# Fitting a nanobody to a winged helix-turn-helix domain

How can one binder cover exposed hydrophobic side chains, satisfy backbone polar groups and sit comfortably beside lysine and arginine? That is the problem posed by this site on a winged helix-turn-helix domain-containing protein from the Rhizobium/Agrobacterium group.

Target sequence: MTTKIERIRQHFLSGRSLTQLEAIGLYGAFRLAARVHELKASGMKIDTKMKEDPNGSPYAEYSLRSARVR

Starting nanobody (VHH): EVQLVESGGGLVQPGGSLRLSCAASGFSISNYQLSWVRQAPGKGLEWIGTITTSGSIYYNPSLKSLVTISRDNSKNTLYLQMNSLRAEDTATYYCAAFDQYGDDPYDPRSGYWGQGTTVTVSS

All structures and outcomes here are computed predictions, untested by experiment. Each candidate is built on and compared with the reference, the best design so far. Numbering runs sequentially along each chain, following no antibody scheme, and residues belong to the binder unless assigned to the target.

## CDR1 and CDR3

Problem: What does Ser35Tyr do in CDR1?

Solution: The candidate is predicted to bind more weakly. Ser35 lies against target Gly25 and hydrogen-bonds to its backbone. With tyrosine, the binder cannot be placed reliably, plausibly because the ring is too large for so close an approach.

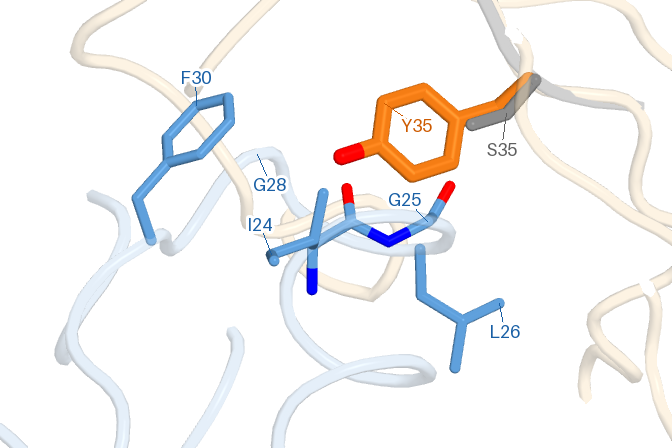
Ser35Tyr laid onto the reference pose near target Ile24, Gly25, Leu26, Gly28 and Phe30, with the old side chain gray, the new orange and target residues blue. Dashes in these pictures mark polar contacts in a single prediction; the description keeps to bonds found in a majority of the models.

Problem: Does lengthening a CDR3 acid, Asp99Glu, matter?

Solution: Predicted binding is essentially unchanged, and Asp99 stays. Either acid only grazes target Phe30, so the extra reach finds no partner.

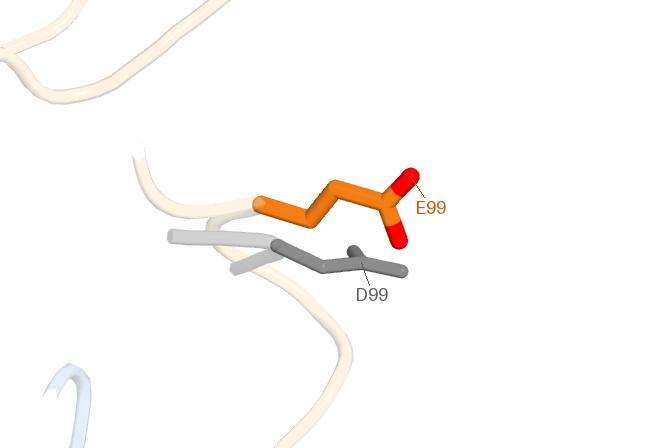
A close-up of Asp99Glu.

Problem: What follows from Gly102Asp, also in CDR3?

Solution: The modelled interaction gets stronger, and this candidate becomes the reference. The backbone hydrogen bond from position 102 to target Lys4 persists, while Asp103 loses contact with target Phe30 and its bond to the backbone of target Arg31. These contacts do not explain the gain. Negative charge may suit the basic surroundings, or replacing glycine may steady the loop.

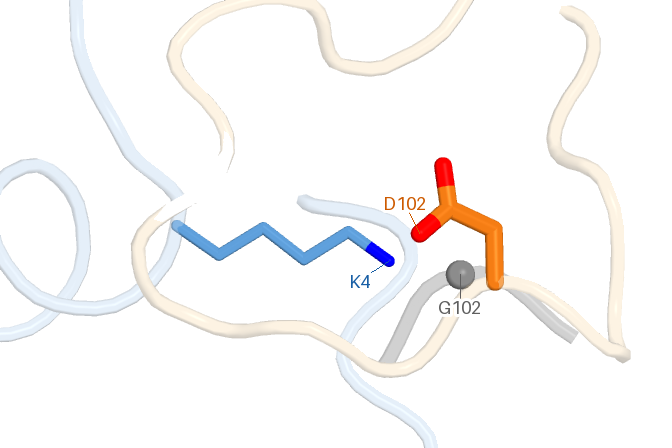
Gly102Asp beside target Lys4.

Problem: How does Gln33Tyr in CDR1 fare together with Asp99Val and Arg109Trp in CDR3?

Solution: The predicted effect is about neutral, and none is kept. Tyr33 adds target Ile24 to the existing Phe30 contact, and Val99 remains peripheral. Trp109 leaves target Met1 for Arg7 and Tyr27, with hydrogen bonds to the target backbone at Thr2 and Leu26. Meanwhile Asp107 gains a backbone bond to target Lys4, but Asp102 and Pro105 lose theirs. Gains and losses may cancel.

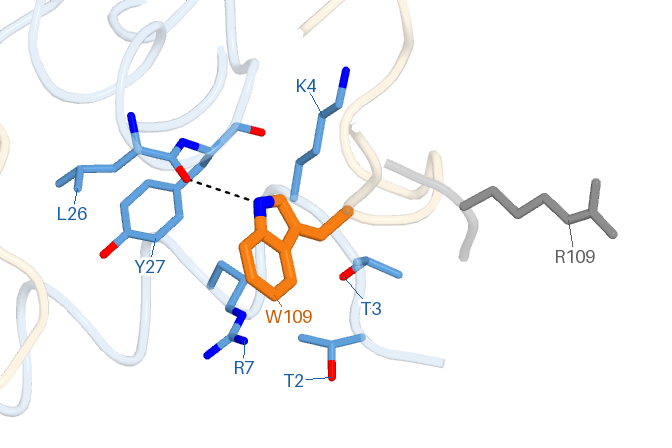
Arg109Trp near target Thr2, Arg7, Leu26 and Tyr27, with the old binder laid onto the new pose.

Problem: What about Arg109Val alone?

Solution: Predicted binding is reduced. Valine gives up target Met1, touches target Lys4 and Arg7, and pairs its backbone with target Thr2. The new contacts apparently fail to replace whatever the long arginine contributes.

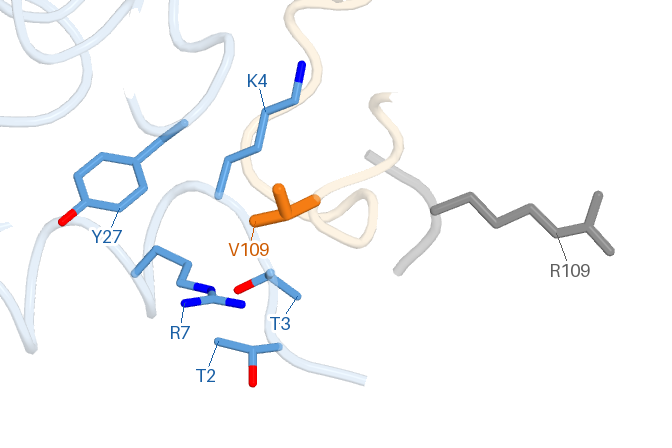
Arg109Val near target Thr2, Lys4 and Arg7, with the old binder laid onto the new pose.

## CDR2 and the neighboring loops

Problem: Thr52Phe puts an aromatic ring in CDR2. What is the effect?

Solution: This candidate is predicted to bind more tightly and becomes the reference. Threonine has no lasting contact, whereas phenylalanine rests against Leu21 and Ile24 on a target helix. Burying those hydrophobic side chains probably explains the gain, which comes even though Asp103 loses its salt bridge to target Arg35.

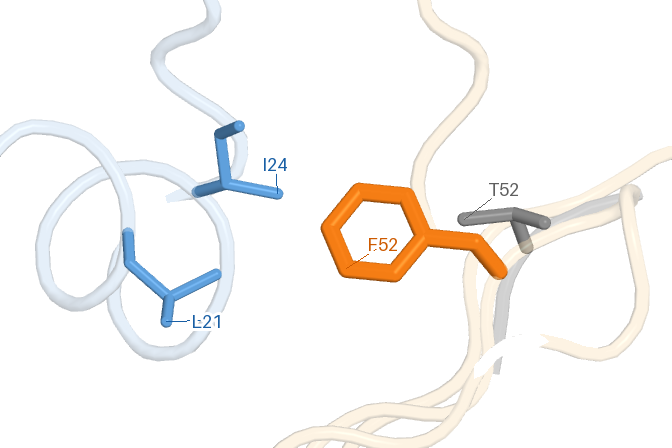
Thr52Phe beside target Leu21 and Ile24.

Problem: How does CDR3 respond to Phe98Ala, Asp104Glu and Pro108Tyr together?

Solution: The predicted effect is strongly negative, with no dependable binding arrangement. In the reference, Phe98 covers target Leu26, Tyr27, Gly28 and Phe30, Pro108 meets target Met1 and Thr3, and Asp104 brushes target Lys4. Removing the central ring is a likely cause, but the substitutions are not separated.

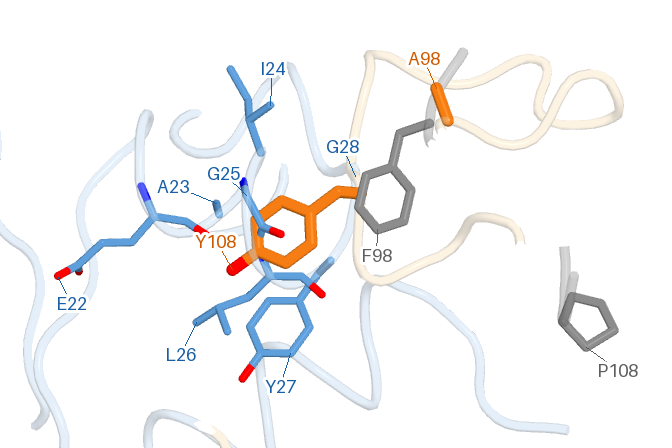
Phe98Ala and Pro108Tyr laid onto the reference pose, with target residues Glu22 through Gly28.

Problem: What happens when Asp104Ser removes a CDR3 charge?

Solution: The modelled interaction gets weaker. Both residues make only marginal contact with target Lys4, so packing offers no explanation. Longer-range attraction between the acid and the basic target surface may be what is lost.

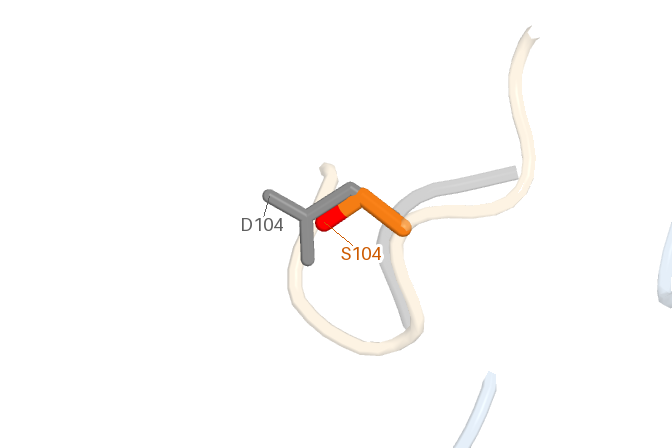
A close-up of Asp104Ser.

Problem: What comes of Ser28Thr and Gln33Val in CDR1, with Ser110Asn in CDR3?

Solution: Predicted binding is improved, and all three enter the reference. Position 28 stays clear of the target, and Val33 keeps the contact with target Phe30 using a wholly nonpolar side chain. Asn110 still lies against target Lys4, and its amide adds a hydrogen bond to the backbone of target Tyr27. Asp103 also regains its salt bridge to target Arg35. No single substitution can be credited.

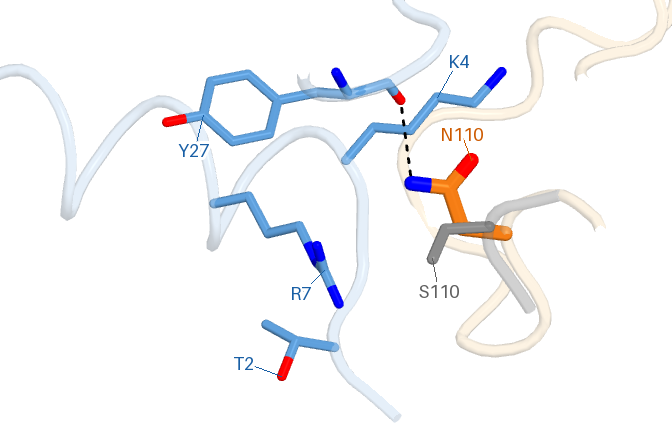
Ser110Asn among target Thr2, Lys4, Arg7 and Tyr27.

## Around the target's Phe30 loop and amino terminus

Problem: How does Ser35Thr in CDR1 fare with Gln100Phe and Asp103Phe in CDR3?

Solution: The candidate is predicted to bind far more weakly, and its placement is uncertain. Gln100 had touched target Phe30, while Asp103 had formed salt bridges with target Lys4 and Arg35 and hydrogen bonds to the target backbone at Phe30 and Arg31. A phenyl ring can make none of those bonds. Threonine may also crowd target Gly25, so the blame cannot be assigned.

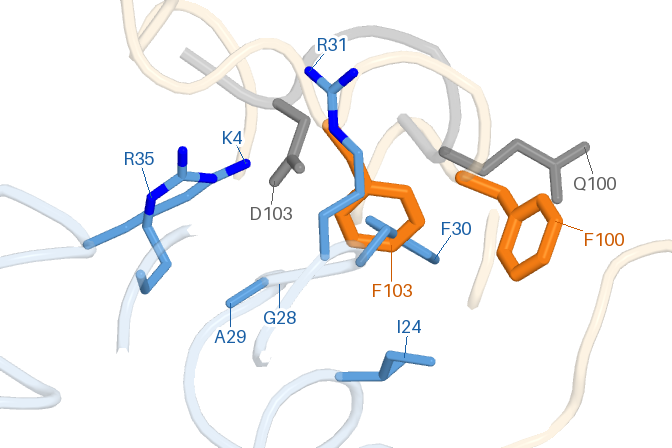
Asp103Phe and Gln100Phe laid onto the reference pose near target Lys4, Phe30, Arg31 and Arg35.

Problem: What does Asn110Arg do in CDR3?

Solution: Its predicted effect is negative. The contact with target Lys4 and the hydrogen bond to target Tyr27 disappear, and the arginine settles beside target Arg7. Trading a hydrogen bond for neighboring positive charges is the probable cost.

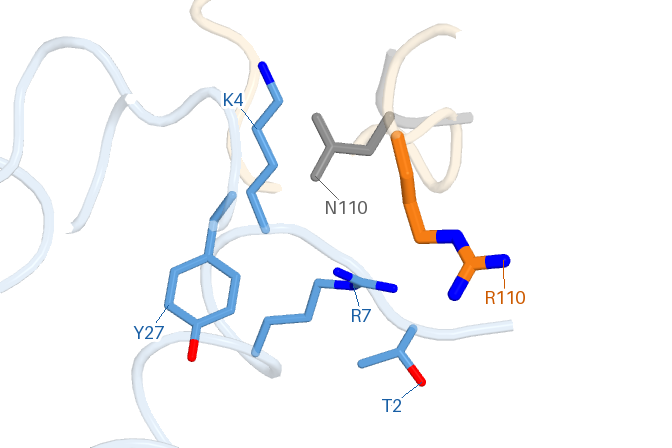
Asn110Arg among target Thr2, Lys4, Arg7 and Tyr27.

Problem: How does an acid in the middle of CDR3, Pro105Glu, compare?

Solution: Predicted binding is reduced. Pro105 touches target Arg35 and has backbone hydrogen bonds with target Lys4 and Ile5. Glutamate gains a salt bridge to that arginine, but loses the backbone bonds and approaches the like charge of target Glu38. Proline's ring may hold the loop in a useful shape.

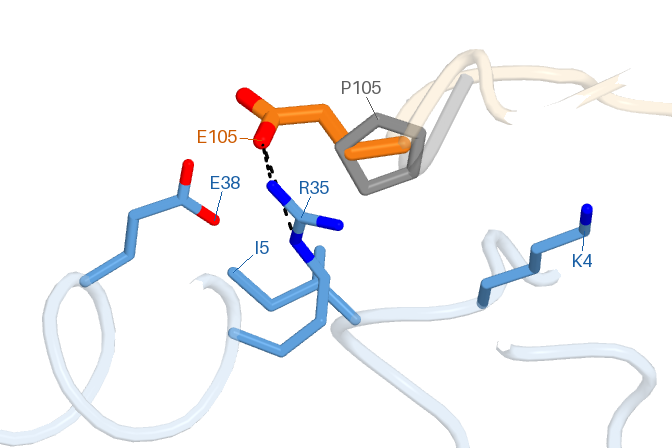
Pro105Glu with target Lys4, Ile5, Arg35 and Glu38.

Problem: What results from Val33Tyr in CDR1 plus Asp102Glu and Tyr106Arg in CDR3?

Solution: The modelled interaction gets much weaker. Tyr33 reaches target Ile24, but Phe52 loses it. Glu102 lacks the backbone bond to target Lys4, Arg106 gives up tyrosine's contact with target Ile5, and Asn110 loses its bond to target Tyr27. An added cation may suit this basic region poorly, though its effect is not isolated.

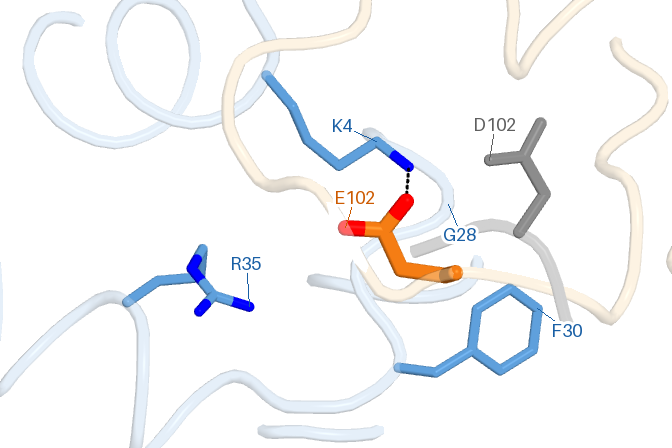
Asp102Glu with target Lys4, Gly28, Phe30 and Arg35.

Problem: How do Gln100Glu, Asp107Gly and Arg109Tyr act together in CDR3?

Solution: The candidate is predicted to bind more weakly. Glu100 retains target Phe30, and position 107 remains marginal. Tyr109 exchanges target Met1 for Thr3, Arg7 and Tyr27, bonding to the target backbone at Thr2 and Leu26. However, Pro105 loses its bond to target Lys4, and Asn110 lets go of target Lys4 and Tyr27. The rearrangement seems to cost more than it returns.

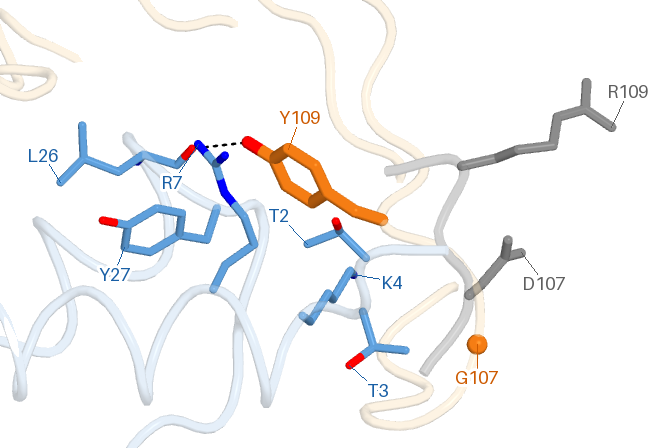
Arg109Tyr and Asp107Gly near target Thr2, Thr3, Arg7 and Tyr27, with the old binder laid onto the new pose.

Problem: What if Arg109Tyr comes with Asp99Glu and Asn110Arg instead?

Solution: Predicted binding is greatly reduced. Glu99 stays peripheral and Tyr109 again reaches target Thr2, Arg7 and Tyr27, but Arg110 finds no stable partner. Asp102 and Pro105 lose their backbone bonds to target Lys4, and Phe98 loses target Phe30. Asn110Arg, unfavorable alone, probably contributes to this wider disturbance.

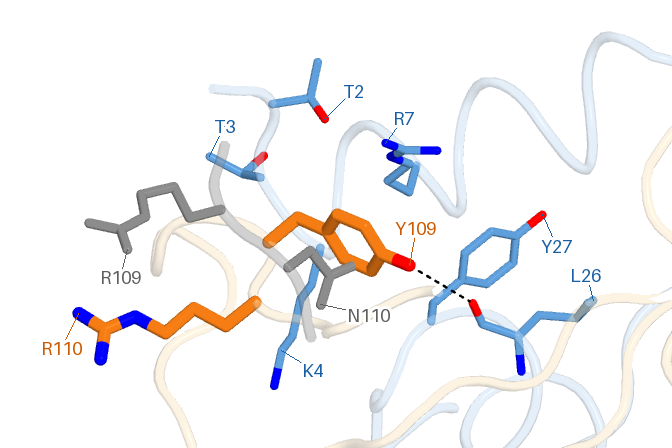
Arg109Tyr and Asn110Arg near target Thr2, Lys4, Arg7 and Tyr27, with the old binder laid onto the new pose.

Problem: What does a large CDR3 aromatic, Pro105Trp, do?

Solution: The predicted effect is negative. Tryptophan preserves proline's backbone bonds, spreads onto target residues including Ile8, Ala29 and Leu32, and bonds to the backbone of target Phe30 as Asp103 loses that bond. The richer contacts do not explain the result. As with glutamate, the loss of proline's rigidity may matter.

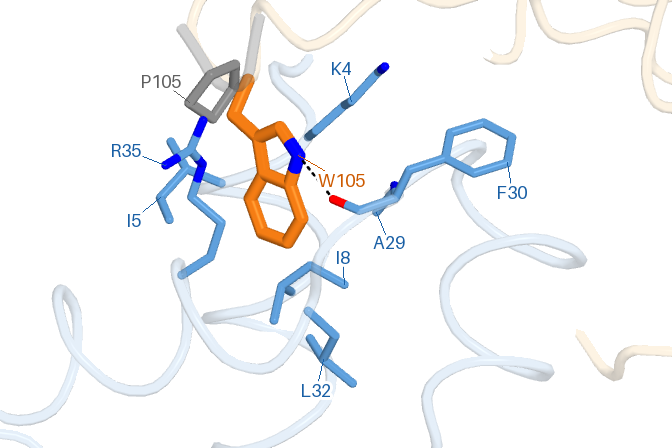
Pro105Trp among target Lys4, Ile5, Ile8, Ala29, Phe30, Leu32 and Arg35.

## The basic patch and the hydrophobic helix

Problem: How does Asp102Glu in CDR3 behave by itself?

Solution: Predicted binding is about the same, so Asp102 stays. Either acid keeps the backbone bond to target Lys4, suggesting that length matters little here. The earlier large loss therefore probably involves Val33Tyr, Tyr106Arg or the combination of substitutions.

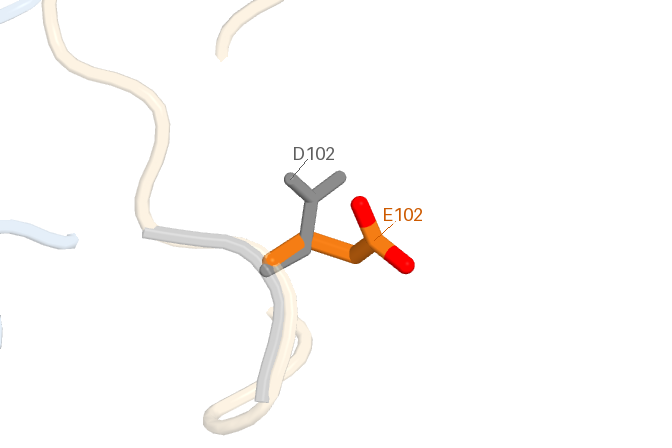
A close-up of Asp102Glu.

Problem: What does Thr50Leu change in CDR2?

Solution: The modelled interaction is roughly unchanged, and Thr50 is retained. Threonine skims target Gly25, whereas leucine meets target Ile24. Phe52 already covers that residue, perhaps leaving little more to bury.

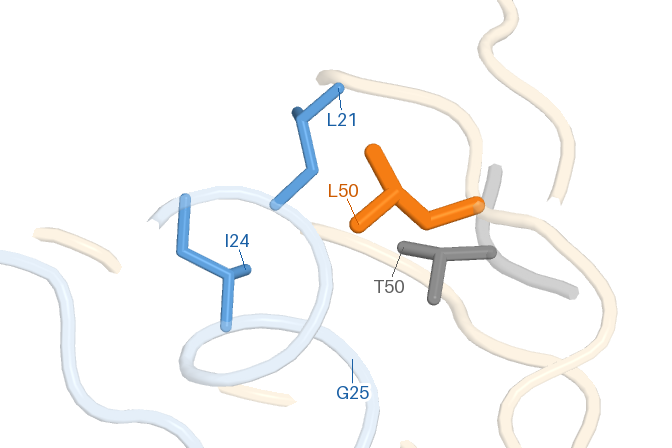
Thr50Leu beside target Leu21, Ile24 and Gly25.

Problem: What is the result of Gln100Glu, Asp107Ser and Asn110Arg in CDR3?

Solution: The modelled interaction gets weaker. Glu100 keeps target Phe30, and Ser107, like the aspartate, hardly engages. Arg110 again forfeits the bond to target Tyr27 and sits beside target Arg7, which could account for the loss, given its behavior alone.

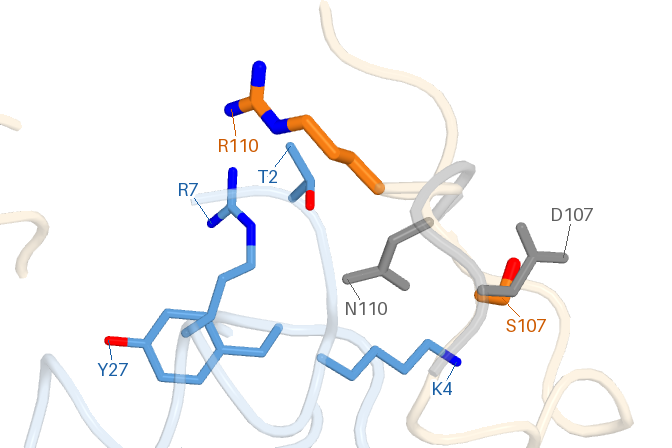
Asn110Arg and Asp107Ser with target Thr2, Lys4, Arg7 and Tyr27.

## The whole interface

The top-ranked design carries Ser28Thr, Gln33Val, Thr52Phe, Gly102Asp and Ser110Asn. It is predicted to bind far more tightly than the start, with a confidently modelled interface.

Its sequence: EVQLVESGGGLVQPGGSLRLSCAASGFTISNYVLSWVRQAPGKGLEWIGTIFTSGSIYYNPSLKSLVTISRDNSKNTLYLQMNSLRAEDTATYYCAAFDQYDDDPYDPRNGYWGQGTTVTVSS

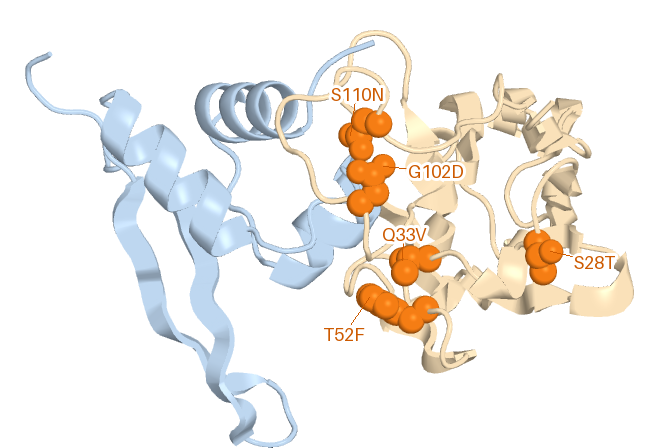
The final complex, with the target pale blue, the binder pale orange and side chains that differ from the start as orange spheres.

The predictions favor hydrophobic cover from target Leu21 to Phe30. Trp47, Phe52, Tyr58 and Phe98 supply rings, supported by Val33 and Val37, while a small Ser35 bonds to the backbone of target Gly25.

Near target Lys4, Arg31 and Arg35, they favor acids at binder positions 102 to 104, with Asp103 making the salt bridges. They also favor proline at 105, arginine over valine at 109, and a neutral hydrogen-bonding amide at 110.

The changes to avoid are bulk at 35, positive charge at 110, replacement of Pro105 and, on less direct evidence, loss of Phe98, Asp103 or Tyr106. Extra contacts alone are a poor guide, especially when they displace CDR3's existing hydrogen bonds.